# Reading a nanobody interface with ribosome-binding factor A

The target is bacterial ribosome-binding factor A, a protein that helps the small ribosomal subunit mature. The site spans two helical stretches, the edge of a β-sheet and nearby loops. The binder is a 121-residue nanobody.

Target sequence: MVTGGGKRATRVAELLREQIALILLHKSHDPRLKGLTVTGVEMSPDLKQARVFYLLREGADGEQVRTALKKALGFIKQELAREHLLRVMPEFFFLPDTGLDKAARLEELLHSLEVPESEKEPKG

Starting nanobody: QVQLQESGGGLVQAGGSLRLSCAASRSSEKILVMNWYRQPPGMQRELVATITSSGRTEYADSVKGRFTISRDRARNTVYLQMNSLKPEDTGVYYCNAWAAKTGDNIVVDYWGQGTQVTVSS

In silico complex, binder last:
Amino acid sequence: MVTGGGKRATRVAELLREQIALILLHKSHDPRLKGLTVTGVEMSPDLKQARVFYLLREGADGEQVRTALKKALGFIKQELAREHLLRVMPEFFFLPDTGLDKAARLEELLHSLEVPESEKEPKG
Amino acid sequence: QVQLQESGGGLVQAGGSLRLSCAASRSSEKILVMNWYRQPPGMQRELVATITSSGRTEYADSVKGRFTISRDRARNTVYLQMNSLKPEDTGVYYCNAWAAKTGDNIVVDYWGQGTQVTVSS
């Protein structure tokens, strides 16, 4: 259920889709991401998560894509911060656009990837 | 890296049944979703069935009521039971998996090699 922020979340998602696509197309020159298309973005209702859906050509190596996107994520955040699109930078997730498109299922799936608090940060 | 291997394809008469299997290798990556796709002769690959890690399933309209996707967690294997097969179900069936490492925010997919299903009239 989108509450209070539904129109804003939709507007932010549309802006992020455009900006991330442009950043990946024109500013990230990683050949492992060549041909990547950003097909959509969904914001969580609280705007803390941005779920970026993507497609690559058939035969792309998923492990190489993972590595390239992890490297590019820091750059993407820097570029988005310069654009002042968001008051708070969300946590970004990248997901293939190859089947599952229901928001409720995405929340469940992404929750299953969380690192327990006891493992996130060893105290130094 | 998740490696996927399909099996169970073959030739069957219309009205018959087949059970496809997709065995996934053990990996440091967590499998979030397993999908079955098919590619009919001369056509594009299309999604047939989905099963999530929580056990939720979805089906293409063309196979609802005839196909069932299920999972054996102990064998790390997903099945597609195909009943009441029609010539239109002919094609190469592919297993596809969404995977990510725990604590990672990048989900990628992996594909099997495909298994041929031929339904004769």

All structures and binding changes here are a computer model's predictions rather than observations. Residues are numbered sequentially along each chain, with no antibody numbering scheme. Mutations are always in the binder, and each mutant is built on and compared with the best design so far.

## CDR3 and the neighbouring loops

Problem: Binder E58 forms a salt bridge with target R105, T102 grazes target L113, and N105 lies against target F92 and F93, hydrogen-bonding to the strand's backbone. What does E58W+T102I+N105W do?

Solution: Predicted binding is reduced. I102 meets target L113 and W105 reaches target L69, K70 and L73, but the salt bridge and the bond to target F92 disappear. Those losses may outweigh the added nonpolar contact.

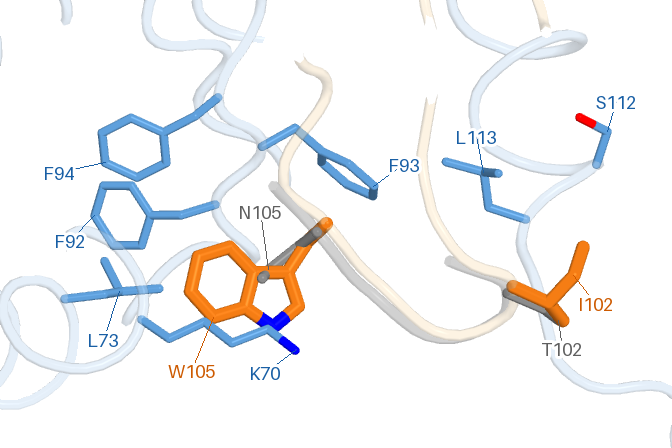
N105W and T102I near target K70, L73, F93 and L113, with old side chains gray, new ones orange and target residues blue. Throughout, dashed lines are the polar contacts of just the one model drawn; the discussion ignores those that don't recur across predictions.

Problem: Binder K30 and G103 hydrogen-bond to target S112 and L113, respectively, while N105 follows the target strand. How does K30E+G103F+N105M fare?

Solution: It ranks far lower, and the model finds no reliable placement. Replacing glycine with a bulky ring might distort CDR3, but the three mutations cannot be judged separately.

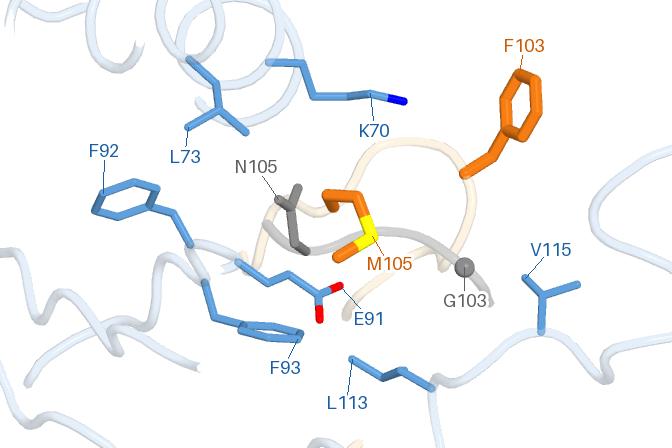
N105M and G103F overlaid on the earlier design's pose, near target F92, F93 and L113.

Problem: Binder L32 touches target L113, V108 rests on target G62 and R66, and Y110 hydrogen-bonds to that arginine. What follows from L32Y+V108T+Y110R?

Solution: The mutant is much less likely to bind, by the model, and its pose is uncertain. A polar residue at 108 and a positive charge near target R66 are both plausible causes.

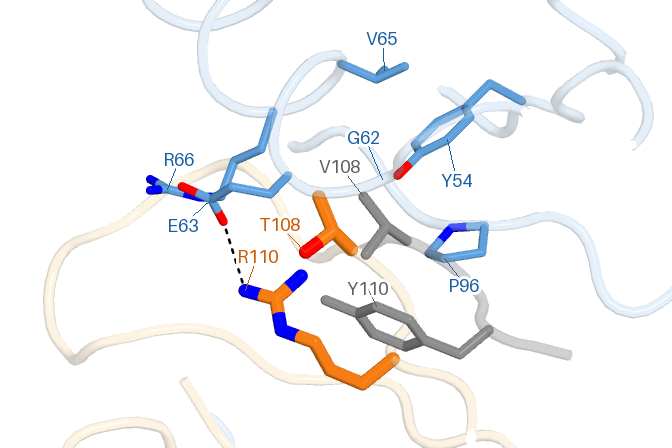
V108T and Y110R near target G62, E63, V65 and R66.

Problem: Binder N105 hydrogen-bonds to the backbone of target F92 and F94. What happens with N105Y alone?

Solution: It is predicted to destabilize the complex. Y105 bonds to target E91 and touches target F93 and L113, but loses the bond to F92. A rigid ring may suit this strand edge less well than a small amide.

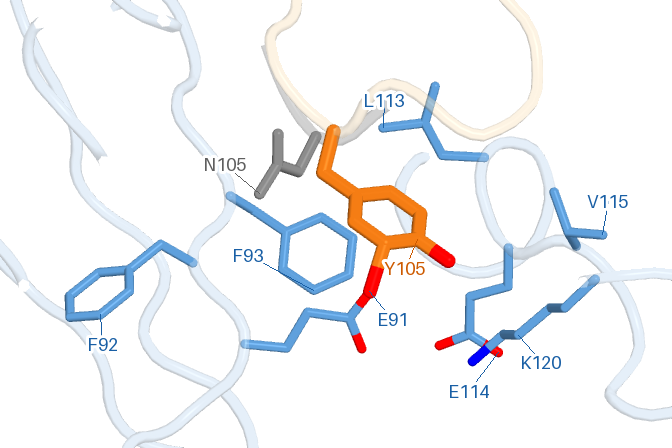
N105Y beside target E91, F92, F93 and L113.

## The C-terminal helix and the sheet edge

Problem: Binder T52, in CDR2, only brushes target R105. What is the effect of T52L?

Solution: Predicted binding is essentially unchanged, and T52 stays. Leucine lies against target R105 and E108, while binder A100 loses target L113. Extra nonpolar surface seems to gain little between these charged residues.

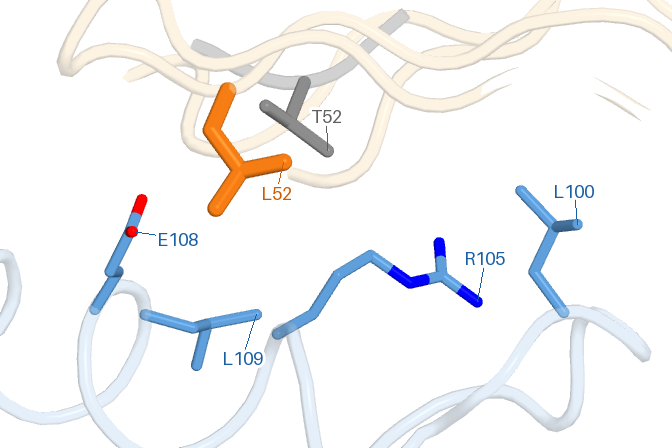
T52L beside target R105, E108 and L109.

Problem: Binder D109 rests against target P96. How does D109E compare?

Solution: It ranks higher and becomes the best design so far. E109 still touches target P96. Binder N105 gains a hydrogen bond to target E91 and binder V107 reaches target L113, though some other CDR3 contacts lapse. The longer side chain may let the loop settle differently, since its own contacts do not explain the gain.

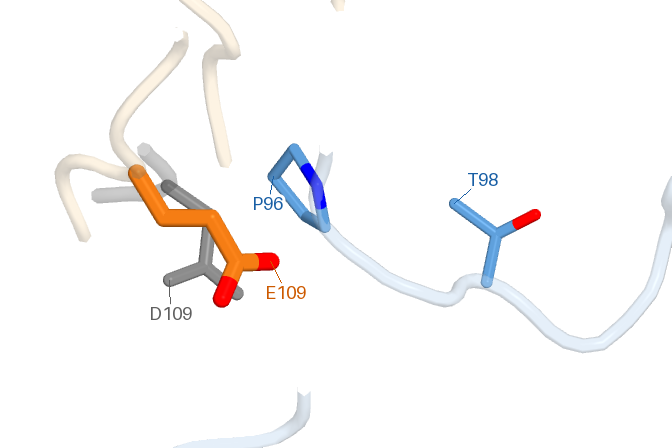
D109E next to target P96 and T98.

Problem: Binder R56 pairs with target E108, V107 sits on target L95, P96 and L113, and Y110 touches target G62. What does R56S+V107I+Y110R do?

Solution: The model rates it less likely to bind. I107 keeps valine's contacts and R110 forms a salt bridge with target E63, but S56 hardly reaches target E108. Losing that charge pair may contribute, although no mutation is isolated.

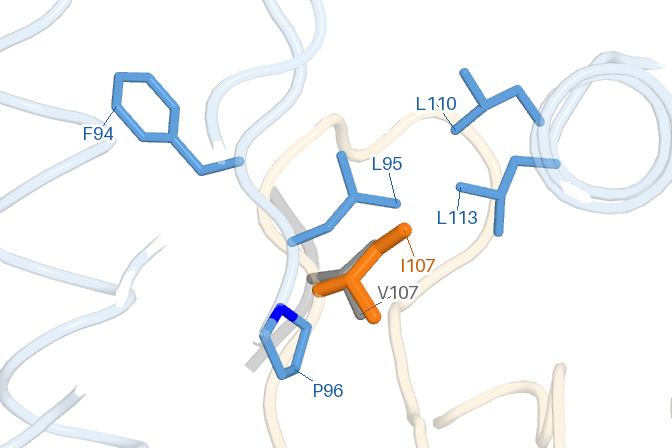
V107I among target F94, L95, P96 and L113.

Problem: Binder S54 hydrogen-bonds to target E108. Where does S54Y rank?

Solution: It ranks about level and is not kept. The tyrosine lies against target E108 and H111, with a hydrogen bond to the histidine. It may simply exchange one polar contact for another.

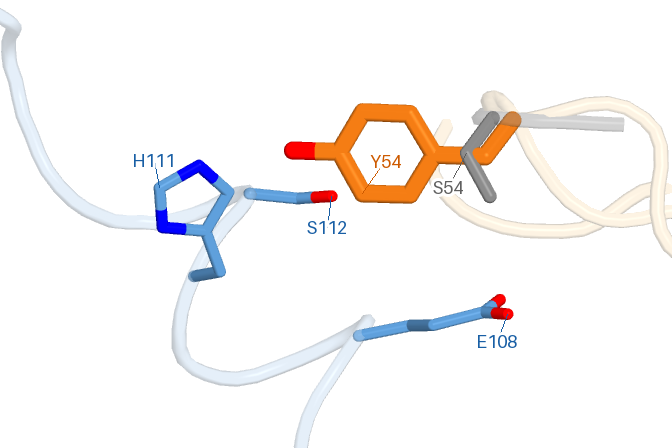
S54Y near target E108, H111 and S112.

Problem: Binder T52 now touches target R105 and hydrogen-bonds to target E108. What about T52N?

Solution: Predicted binding barely moves, so threonine remains. Asparagine keeps the bond to target E108 but leaves R105. Together with T52L, this suggests that the position tolerates modest changes in size and polarity.

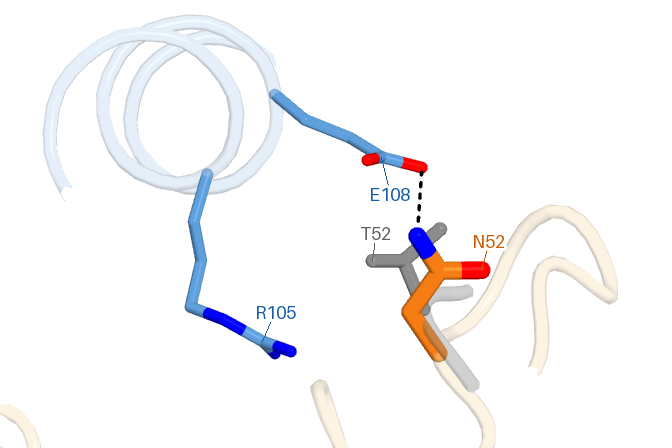
T52N beside target R105 and E108.

## CDR3 between helix and strand

Problem: Binder E58 skims target R105, A100 skims target R66 and L113, and V108 sits against target G62, V65 and R66. How does E58D+A100V+V108T fare?

Solution: It is predicted to destabilize the complex greatly. D58 makes no lasting contact, V100 meets target L113, and T108 loses target V65. A hydroxyl may be costly on this nonpolar patch. Both mutants containing V108T rank far lower, though neither tests it alone.

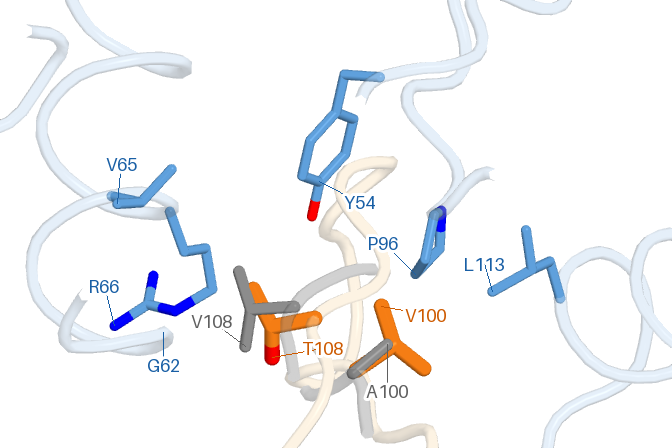
V108T and A100V with target G62, V65, R66 and L113.

Problem: Binder A100 and T102 make only glancing contacts, whereas V107 touches target L95, P96 and L113. What follows from A100E+T102I+V107L?

Solution: Predicted binding is sharply reduced. The pose shifts, L107 loses target L113, and binder S54 loses its bond to target E108. E100 and I102 offer almost no contact. Leucine may fit the strand less well than β-branched valine, but the other mutations could also be responsible.

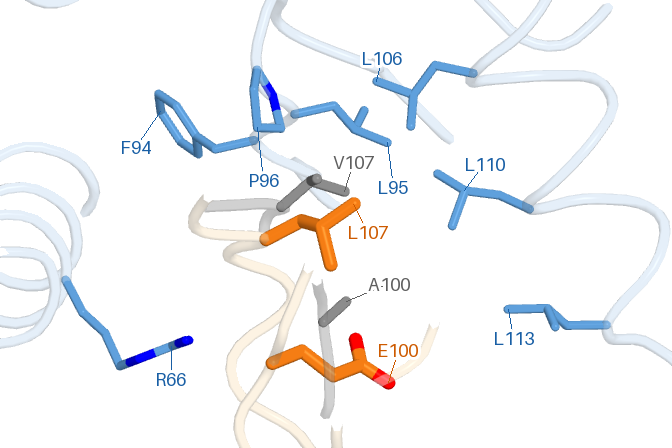
V107L and A100E with target R66, L95, P96 and L113.

Problem: Binder N105 hydrogen-bonds to target E91 and to the backbone of target F92 and F94. What does N105R do?

Solution: The ranking is about the same, and N105 stays. The arginine forms a salt bridge with target E91 and keeps the bond to target F94, but gives up the one to F92. Gain and loss may cancel.

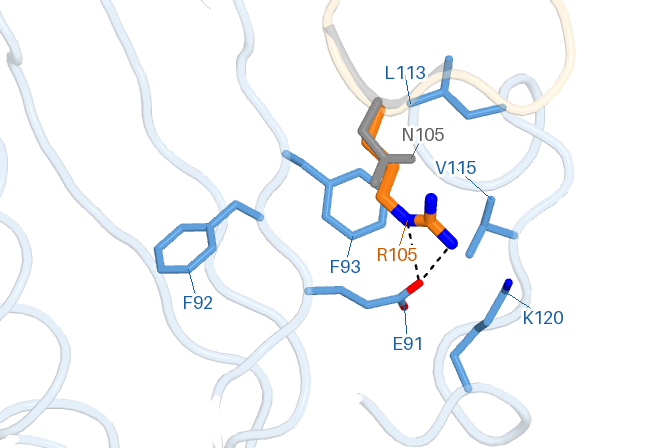
N105R beside target E91, F92 and F93.

## Around the target's P96 and C-terminal helix

Problem: Binder W98 lies against target P96, T98 and L109. How does W98E compare?

Solution: Predicted binding is improved, and W98E joins D109E in the best design so far. Glutamate keeps contact with target P96 and forms a salt bridge with target R105. Pairing with that arginine appears to be worth more than tryptophan's broad surface.

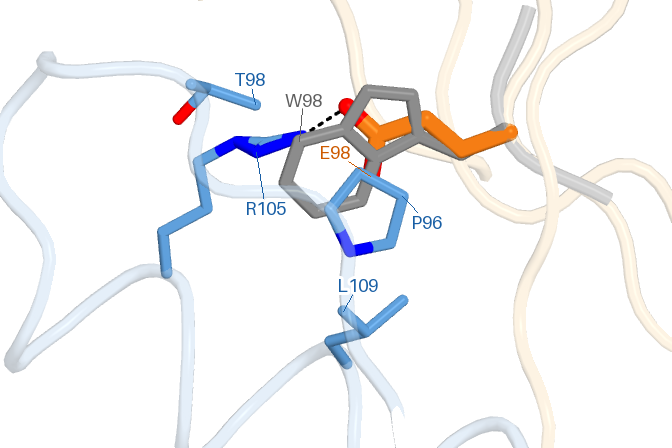
W98E among target P96, T98, R105 and L109.

Problem: Binder S54 still hydrogen-bonds to target E108. What is the effect of S54R?

Solution: Predicted binding is much the same, so serine stays. R54 lies along target E108 and H111 without forming a salt bridge. The added contact may only offset the lost hydrogen bond.

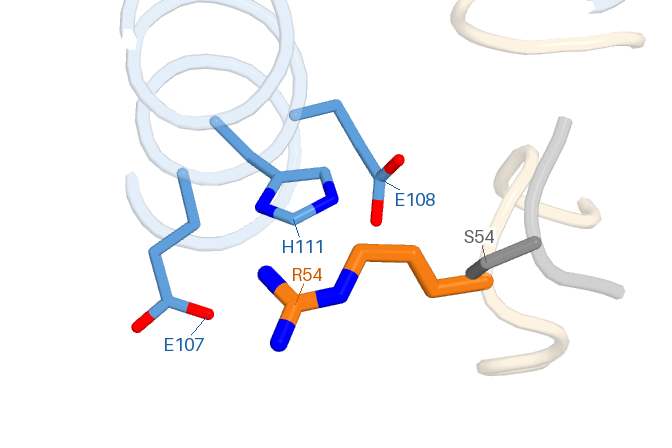
S54R near target E107, E108 and H111.

Problem: Binder V33 touches target R105 and L109, N35 has no lasting partner, and T52 bonds to target E108. Where does V33Q+N35Q+T52Y rank?

Solution: It ranks lower. Q33 hardly touches valine's former partners, Q35 finds none, and Y52 rests on target R105 and E108 without the hydrogen bond. Leucine is tolerated at 52 without that bond, so looser packing at 33 or tyrosine's bulk may matter more.

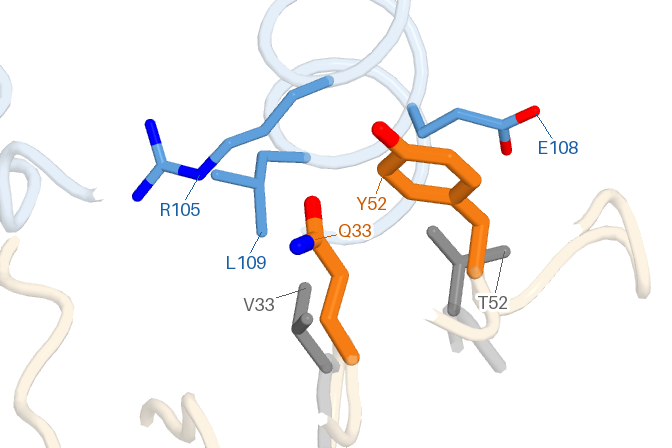
T52Y and V33Q facing target R105, E108 and L109.

Problem: Binder E109 rests on target P96. What does E109K do?

Solution: The model finds it far less likely to bind. Lysine still touches target P96, while binder K30 loses its bond to target S112 and binder L32 loses target L113. The local contact does not explain so large a drop, but the series of aspartate, glutamate and lysine suggests a preference for negative charge.

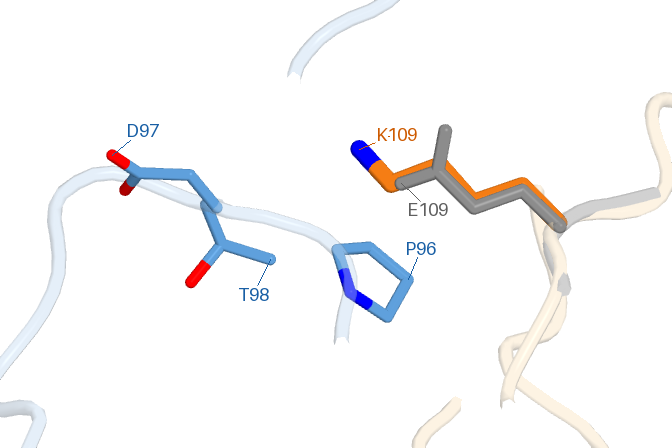
E109K near target P96, D97 and T98.

## The CDR3 strand and CDR2

Problem: Binder I106 nestles among target R66, L69, K70 and F94. How does I106L fare?

Solution: Predicted binding is greatly reduced, and no dependable pose emerges. The two side chains are isomers, so this pocket probably depends on isoleucine's shape, or on the extended backbone that β-branching favors.

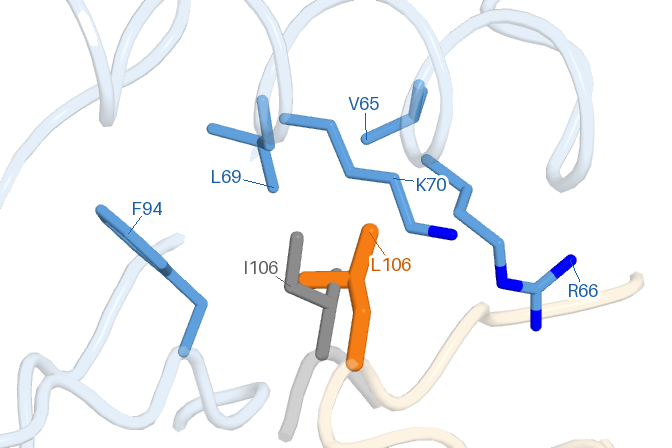
I106L overlaid on the earlier design's pose, among target R66, L69, K70 and F94.

Problem: Binder S53 grazes target S112, S54 bonds to target E108, and N105 bonds to target E91, F92 and F94. What follows from S53R+S54R+N105K?

Solution: It is predicted to stabilize the complex, and all three mutations are kept. R54 now forms a salt bridge with target E108 and a hydrogen bond with target H111, while R53 makes only slight contact. K105 lies on target F93 and L113 and retains the backbone bond to F94. Since S54R alone makes little difference, the gain may come from the combination or from either other mutation.

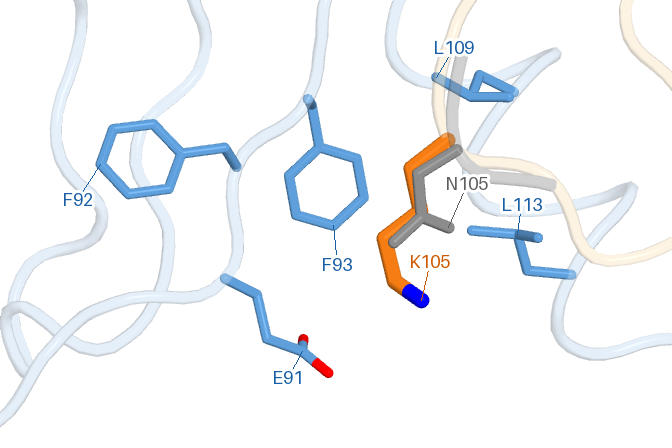
N105K near target E91, F93, L109 and L113.

## What the target favors

The best design overall carries S53R+S54R+W98E+N105K+D109E. It ranks far higher than the start, with a confidently predicted interface.

Final nanobody: QVQLQESGGGLVQAGGSLRLSCAASRSSEKILVMNWYRQPPGMQRELVATITRRGRTEYADSVKGRFTISRDRARNTVYLQMNSLKPEDTGVYYCNAEAAKTGDKIVVEYWGQGTQVTVSS

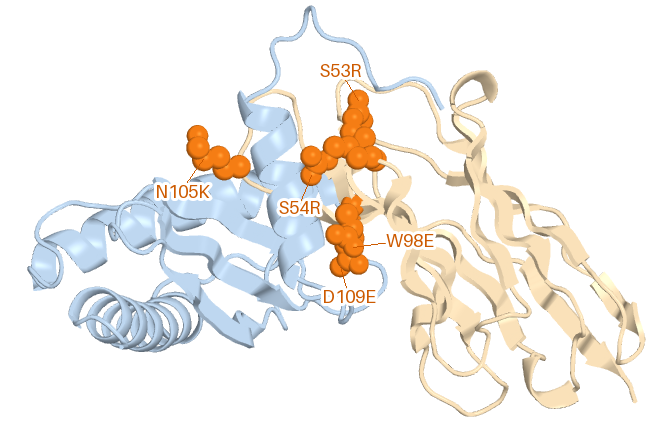
The whole final complex, with the target pale blue, the binder pale orange and side chains that differ from the start as orange spheres.

The predictions favor a CDR3 that runs along the target's sheet edge, with binder positions 105 and 107 making backbone bonds to target F94. Between them, position 106 calls for isoleucine in the pocket of target R66, L69, K70 and F94. Valine is the best-supported choice at 107, over target L95 and P96, and at 108, against target G62 and V65. Position 105 accepts asparagine or a flexible basic side chain.

Around this core, the model favors glutamate at binder 98, paired with target R105, and at binder 109, beside target P96. Binder D104 pairs with target R66 and K70, although it is never varied. In CDR2, positions 52 and 54 are tolerant, and arginine at 54 engages target E108 in the winning combination.

The clearest things to avoid, by these predictions, are leucine at binder 106, lysine at 109 and tyrosine at 105. Threonine at 108, leucine at 107 and glutamine at 33 are also suspect, but appear only alongside other mutations.